The target is the Transposase putative helix-turn-helix domain-containing protein from unclassified Okeania, possibly just one domain of it.

Target sequence: MKARFKYRIYPTPGQKYRLAKLFGCVRVVWNDSLACCQEKYSSGEKKPTNSQLQKQFITQSKKTEDREWLSEVSAIPLQQSLNDLNRRGKRPFAPTNFFKSTKGQRKGRPIKPPKFKSRKSKQTARFTKGGFKVGQHKIYLAKIGKLKIVWPVRITYCSIISNSNQRL

Starting binder: GYDLYDVVKKYSSKNYMLYLNLGGPEKGGLLYIMFVFFVLPKPKNKKELEEMEEEVEEEFEEEFEEFLEEIEKE

A model of the two together, with the target as the first chain:
């Protein structure tokens, strides 16, 4: 079974501030890591692994004066930002995952080489298990707090995952 | 059907994956959360588990790209 639940959220002023910091941190971690990957590529050096990038640009960066504010947000969306970068930029200037966004049954959009993100880009962050908690009328996000959910704007139940090799 | 809370509660003892996409089209604009929930069969061995996880991650990337497109239209 697959299900999608889309909610509009209404952050408090304090939560808006914390969310703005989260989106900025996600963007900075992406850009710092991408710059490193591009520099290595231009120098003919081996691309850093995802684990090396997370250590350098999340764990170690938190210990620097320039990036200590990364500690103010959940590490989970920072890690997810680099997981996304690594899947798309395993060879930063070569598309590696064209037609793999829906395995076996669907063409996804071609995956382009990763680009730097600006402050004017759409703001996104992804949380996995451990970074949030689902309540009856609210969602708790780590280091953001309890977000009020008012109305589901869209609920979609999918009876079948589109993969002919799977019987789900 | 069930709302998100009911689904999470109903399937809490099953093999499932739940992801939360948070975002909006621009700074200071409206914000949305999209949950993607998968209930998976129990894997027979470690190789099958790894294959299932890869397939779910690929499907989740498609859902994330759809989410990005939806918030652009806001």
């Amino acid at each position: 079974m697959k299900a999608r639940f889309k909610y509009r959220i209404y952050p408090t002023p304090g939560q808006k501030y914390r969310l703005a910091k989260l989106f900025g941190c996600v963007r900075v971690v992406w850009n710092d890591s991408l710059a490193c990957c591009q520099e290595k590529y231009s120098s003919g050096e081996k691309k850093p692994t995802n684990s090396q990038l997370q250590k350098q640009f999340i764990t170690q960066s938190k210990k620097t004066e320039d990036r200590e504010w990364l500690s103010e947000v959940s590490a989970i969306p920072l890690q997810q930002s680099l997981n996304d970068l690594n899947r798309r930029g395993k060879r930063p200037f070569a598309p590696t995952n064209f037609f793999k966004s829906t395995k076996g049954q669907r063409k996804g959009r071609p995956i382009k080489p990763p680009k730097f993100k600006s402050r004017k880009s759409k703001q996104t962050a992804r949380f996995t298990k451990g970074g949030f908690k689902v309540g009856q009328h609210k969602i708790y996000l780590a280091k953001i707090g309890k977000l009020k959910i008012v109305w589901p704007v869209r609920i979609t139940y999918c009876s079948i995952i589109s993969n002919s090799n799977q019987r789900l | 059907g069930y709302d998100l809370y009911d689904v999470v509660k109903k399937y809490s003892s099953k093999n499932y994956m739940l992801y939360l996409n948070l975002g909006g089209p621009e700074k200071g604009g409206l914000l949305y959360i999209m949950f993607v929930f998968f209930v998976l069969p129990k894997p027979k061995n470690k190789k099958e588990l790894e294959e299932m996880e890869e397939e779910v991650e690929e499907e989740f990337e498609e859902e994330f790209e759809e989410f990005l497109e939806e918030i652009e239209k806001e």

The structures and binding effects described here may be plausible, but all are computed rather than measured.

## Round 1: Leu4

Is L4N predicted to bind the target more strongly? No, it appears to bind far more weakly, so the starting design remains the incumbent, our best so far. Leu4, in the binder's first helix, rests against the target's Phe5, Tyr7 and Val134. With asparagine there, no reliable pose emerges. A polar amide is probably a poor substitute for leucine on this greasy patch.

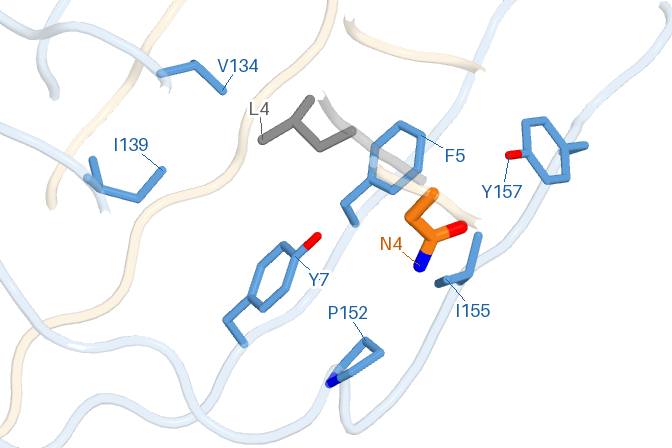
L4N laid onto the earlier design's pose, with the old side chain gray, the new one orange and target residues, including Phe5, Tyr7 and Val134, blue. Dashes in these pictures mark polar contacts in a single prediction; the description keeps to bonds found in a majority of the models.

## Round 2: Leu18

How does L18Y affect predicted binding? Negatively, most likely. Leu18, on the binder's first strand, touches the target's Phe132. Tyrosine keeps that contact and reaches Lys129 too. Elsewhere, binder Val8 meets target Val134, while binder Phe35 leaves target Tyr7. The larger ring may disturb the packing around it.

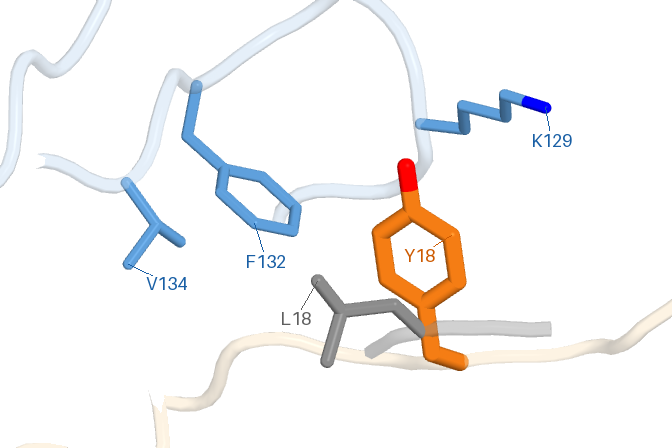
L18Y beside the target's Lys129, Phe132 and Val134.

## Round 3: Met34

Keep or toss M34F? Toss, since predicted binding worsens. Met34, on the binder's second strand, only grazes the target's Arg4, Phe5 and Lys6. Phenylalanine leans on Arg4 and Lys6, but the binder's Glu70 and Glu72 lose their salt bridges to target Lys6 and Lys122. The ring may be displacing more useful charge pairing.

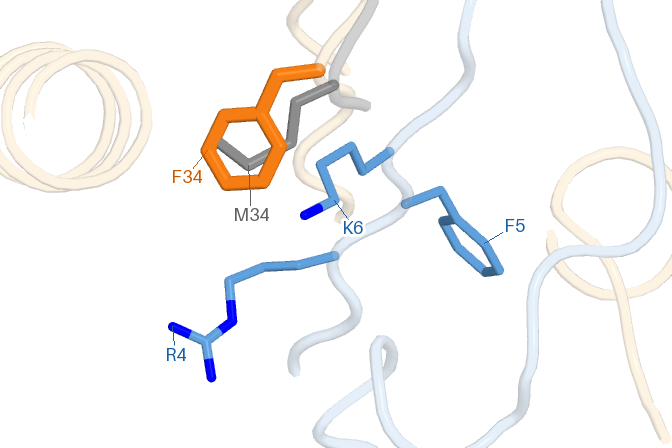
M34F beside the target's Arg4, Phe5 and Lys6.

## Round 4: Phe38

Does F38H compromise binding? It doesn't; it is predicted to strengthen it, and the variant becomes the incumbent. Both rings lie against the target's Lys2 from the binder's second strand. Binder Met34 now touches target Lys6 and binder Glu69 pairs with target Lys122, though the bridge from binder Glu70 to Lys6 goes. A smaller, more polar ring may suit these charged surroundings, but the contacts give no clear cause.

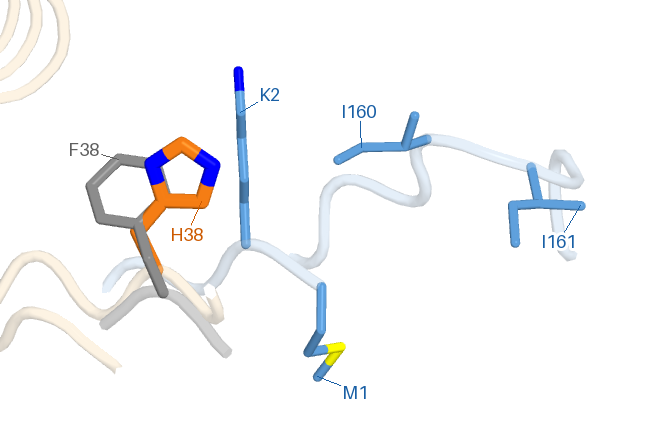
F38H with the target's Met1, Lys2, Ile160 and Ile161.

## Round 5: Phe37

With F37S, does the binder hold on any differently? Yes, its predicted hold is far weaker. Serine preserves this second-strand position's backbone hydrogen bond to the target's Ala3, so the contacts don't explain the drop. Losing a large hydrophobic side chain could undermine the binder's own packing or its fit to the target.

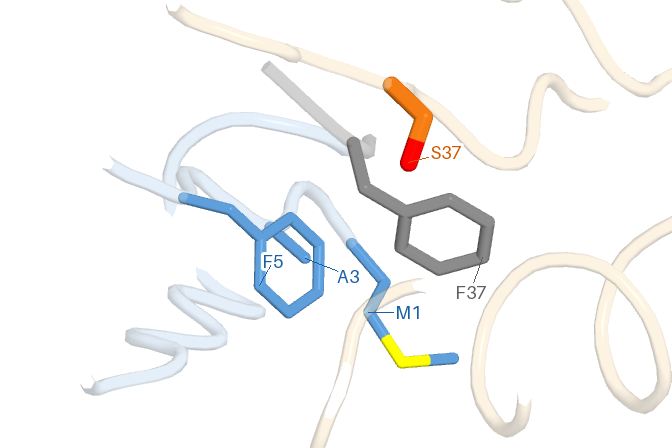
F37S beside the target's Met1, Ala3 and Phe5.

## Round 6: Val7

Is V7Y expected to bind more strongly? No, it appears to bind more weakly. Val7, in the binder's first helix, sits against the target's Phe5. Tyrosine extends to Met1 and Ala3 as well, but binder Leu4 loses touch with target Tyr7. The extra bulk may nudge the helix out of its seat.

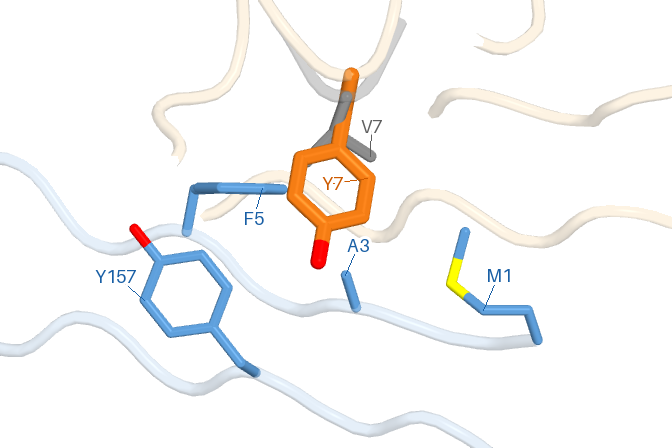
V7Y among the target's Met1, Ala3, Phe5 and Tyr157.

## Round 7: Met17

What is the predicted impact of M17V? Positive, most likely, and it joins F38H in the incumbent. Neither residue at this first-strand position makes lasting contact with the target, yet the pose shifts. Binder Tyr16 gains target Met1, and binder Leu22 gains target Ala125 and Phe127. Binder Leu31 gives up its backbone bond to target Ile9, and the binder's Lys27 and Leu30 lose contacts too. Valine favors strands, so it may act by shaping the binder.

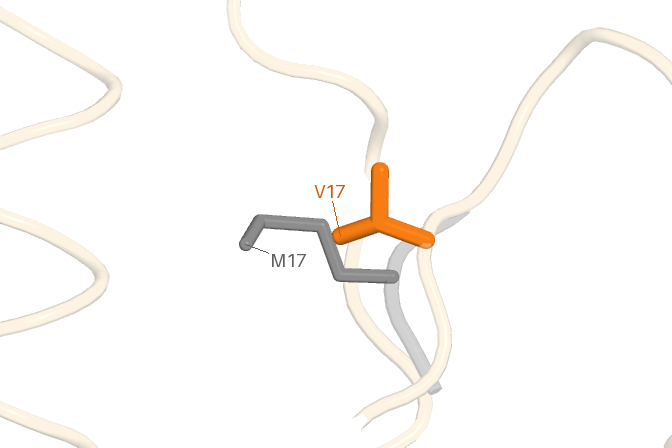
M17V, with no target residue close enough to draw.

## Round 8: Pro25

Is P25V one to keep or toss? Keep: predicted binding improves, giving a new incumbent. Pro25, on the binder's first strand, brushes the target's Gln123, while valine has no consistent contact. The packing changes elsewhere: the binder's Leu20, Leu22 and Phe35 pick up the target's Ile139, Leu141 and Tyr7, respectively, although binder Phe35 leaves target Leu147 and binder Phe37 leaves Tyr7. Removing proline's backbone constraint may let the strands settle better.

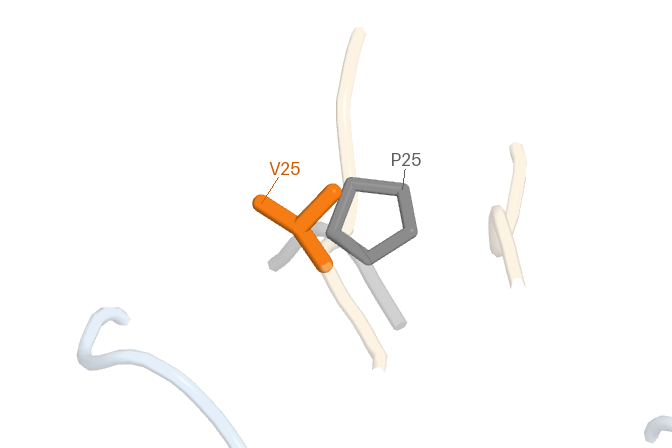
P25V, with no target residue within drawing range.

## Round 9: Glu65

Does E65I harm binding? No, predicted binding is about the same, and the incumbent stays. Glu65, in the binder's second helix, forms a salt bridge with the target's Lys122, whereas isoleucine finds no steady partner. That bridge seems dispensable, perhaps because water competes for surface charges.

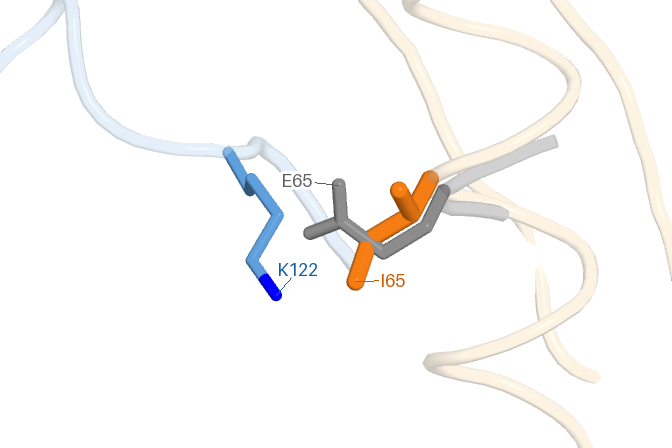
E65I near the target's Lys122.

## Round 10: Leu20

Does L20N change the binder's hold? Yes, it is predicted to loosen. Leu20, on the first strand, pairs its backbone with the target's Phe127 and nestles against Phe132, Ile139 and Leu141. Asparagine touches Phe127 and hydrogen-bonds to its backbone, but abandons that hydrophobic cluster. New hydrogen bonds elsewhere apparently cannot make up for the lost packing.

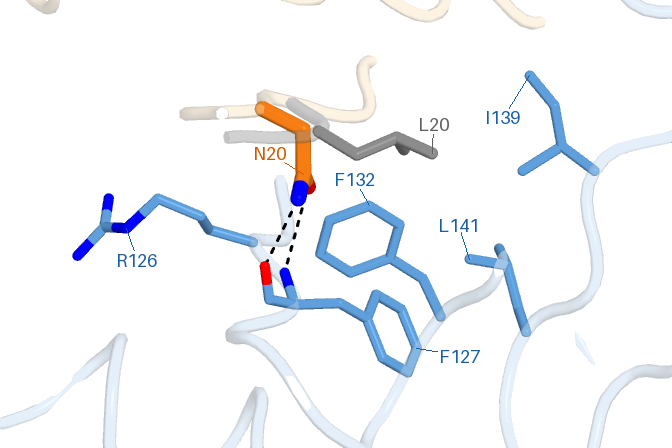
L20N with the target's Phe127, Phe132, Ile139 and Leu141.

## Round 11: Tyr2

Is Y2P predicted to bind more tightly? No, it appears weaker. Tyr2, in the binder's opening loop, makes a backbone hydrogen bond to the target's Tyr157. Proline bonds to target Tyr7 instead and touches Phe5. Further off, binder Ile33 loses its backbone pairing with target Ile9, and binder Leu18 leaves target Phe132. Those distant losses may outweigh the local gains.

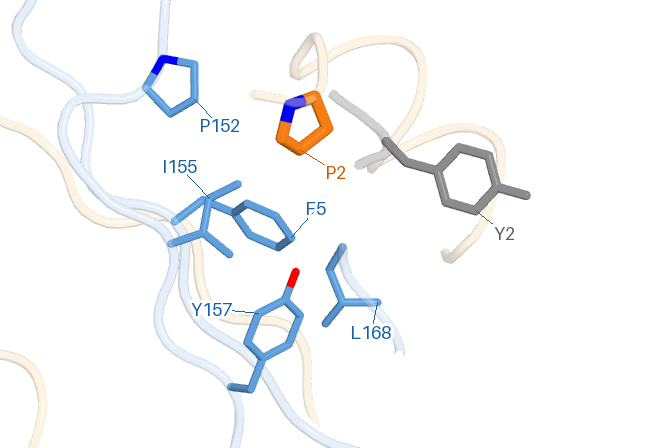
Y2P near the target's Phe5, Pro152, Ile155 and Tyr157.

## Round 12: Phe37

How much does F37M affect predicted binding? Negligibly, most likely, so phenylalanine stays. In the shifted pose, binder Phe37 pairs its backbone with the target's Phe5 and contacts Phe132 and Val134. Methionine retains all but Val134. Serine was tested in the earlier pose, but together the swaps suggest that hydrophobic bulk matters here more than an aromatic ring.

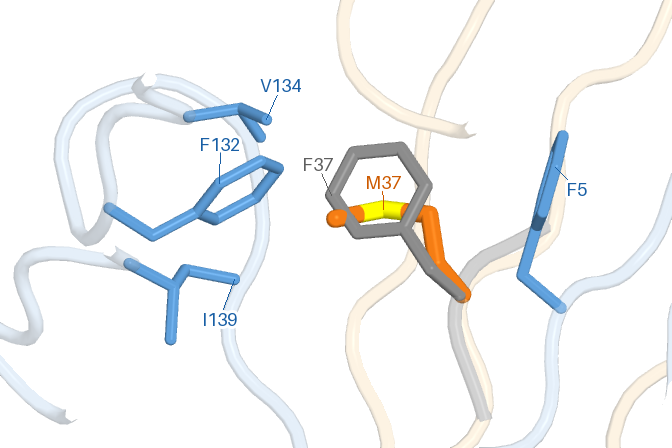
F37M beside the target's Phe5, Phe132, Val134 and Ile139.

## Round 13: Leu22

Should we keep or toss L22F? Toss, as computed binding worsens. On the binder's first strand, Leu22 pairs its backbone with the target's Ala125 and fits among Phe23, Ala125, Phe127 and Leu141. Phenylalanine keeps these and adds the target's Leu19 and Leu22, but binder Leu20 comes off target Ile139. The pocket may already be comfortably filled by leucine.

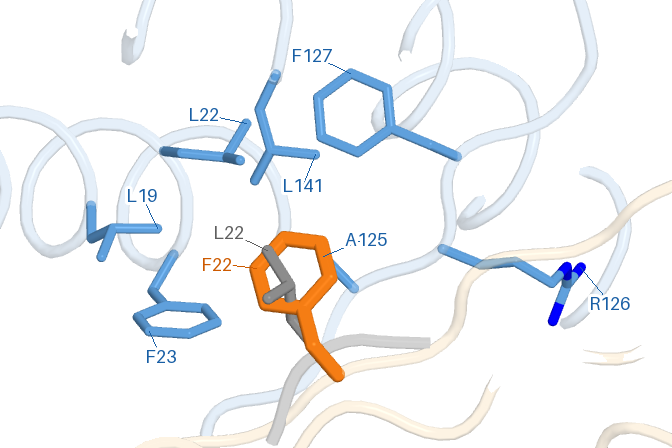
L22F among the target's Leu19, Leu22, Phe23, Ala125, Phe127 and Leu141.

## Round 14: Asp3

Does D3M compromise binding? No, predicted binding is essentially intact, and the incumbent stands. Aspartate and methionine alike only skim the target's Phe5 from the binder's opening loop. With so little contact, the side chain's chemistry probably matters little.

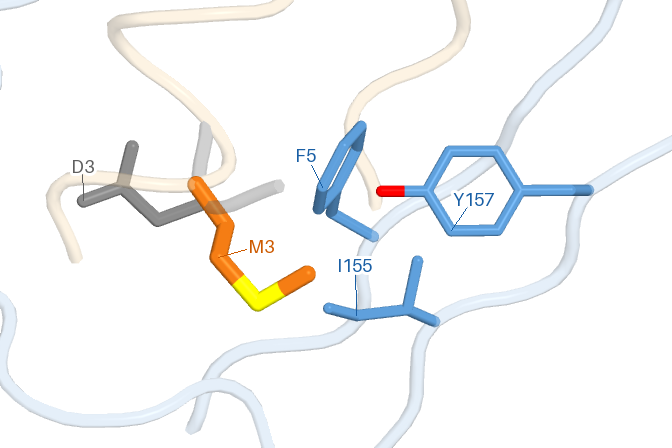
D3M near the target's Phe5, Ile155 and Tyr157.

## Round 15: Glu53

If we swap in E53R, does the binder hold on differently? Not really; the prediction is much as before, so glutamate stays. Glu53, in the binder's second helix, forms a salt bridge with the target's Arg87, which arginine cannot do. A flexible side chain may simply turn away from the like charge.

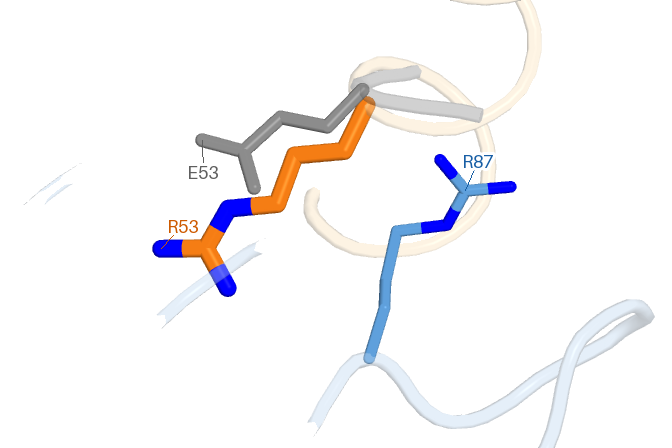
E53R near the target's Arg87.

## Round 16: Ile71

Is I71P predicted to bind more strongly? No, it appears to bind far more weakly. Ile71, late in the binder's second helix, hardly reaches the target's Arg8, and proline makes no stable contact. Yet the binder's Leu20 and Leu22 lose the target's Ile139 and Leu141, and binder Ile33 loses its backbone bond to target Ile9. Proline probably disrupts the helix, unsettling the strands in turn.

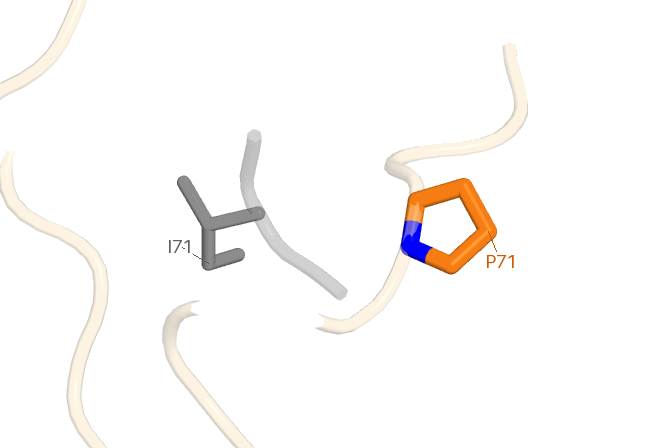
I71P, with the old binder laid onto the new pose and no target residue close enough to draw.

## What the target wants

The best design is F38H+M17V+P25V, with a confidently modelled interface and far better predicted binding than the start.

Its sequence: GYDLYDVVKKYSSKNYVLYLNLGGVEKGGLLYIMFVFHVLPKPKNKKELEEMEEEVEEEFEEEFEEFLEEIEKE

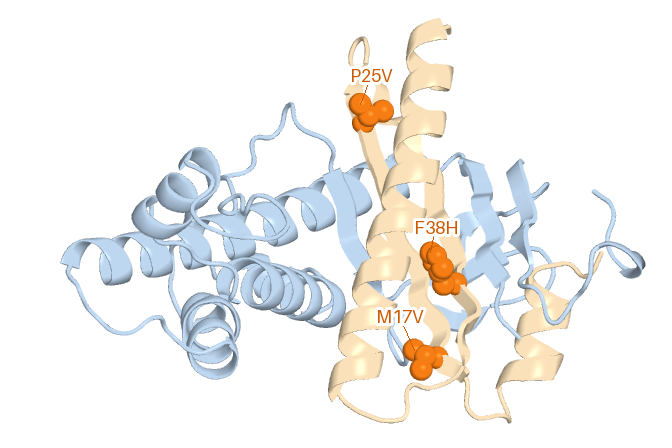
The final complex, with the target pale blue, the binder pale orange and side chains that differ from the start as orange spheres.

The predictions favor a binder that pairs its strands with the target's. Binder Leu20, Leu22 and Gly24 bond to the backbones of target Phe127, Ala125 and Gln123. Binder Ile33, Phe35, Phe37 and Val39 do the same with target Ile9, Tyr7, Phe5 and Ala3.

Around that framework, they favor hydrophobic side chains of moderate size: leucine at binder positions 4, 18, 20 and 22, valine at 7, and phenylalanine or methionine at 37. These cover the target's greasy surface around Phe5, Phe127, Phe132, Val134, Ile139 and Leu141. Histidine is preferred to phenylalanine at binder position 38, and valine does well at 17 and 25, apparently indirectly. Glutamates on the binder's second helix complement the target's lysines and arginines, though Glu53 and Glu65 each seem expendable alone.

The predictions disfavor small polar residues at binder positions 4, 20 and 37, aromatic replacements at 7, 18, 22 and 34, even when they add contacts, and proline at 2, 25 or 71.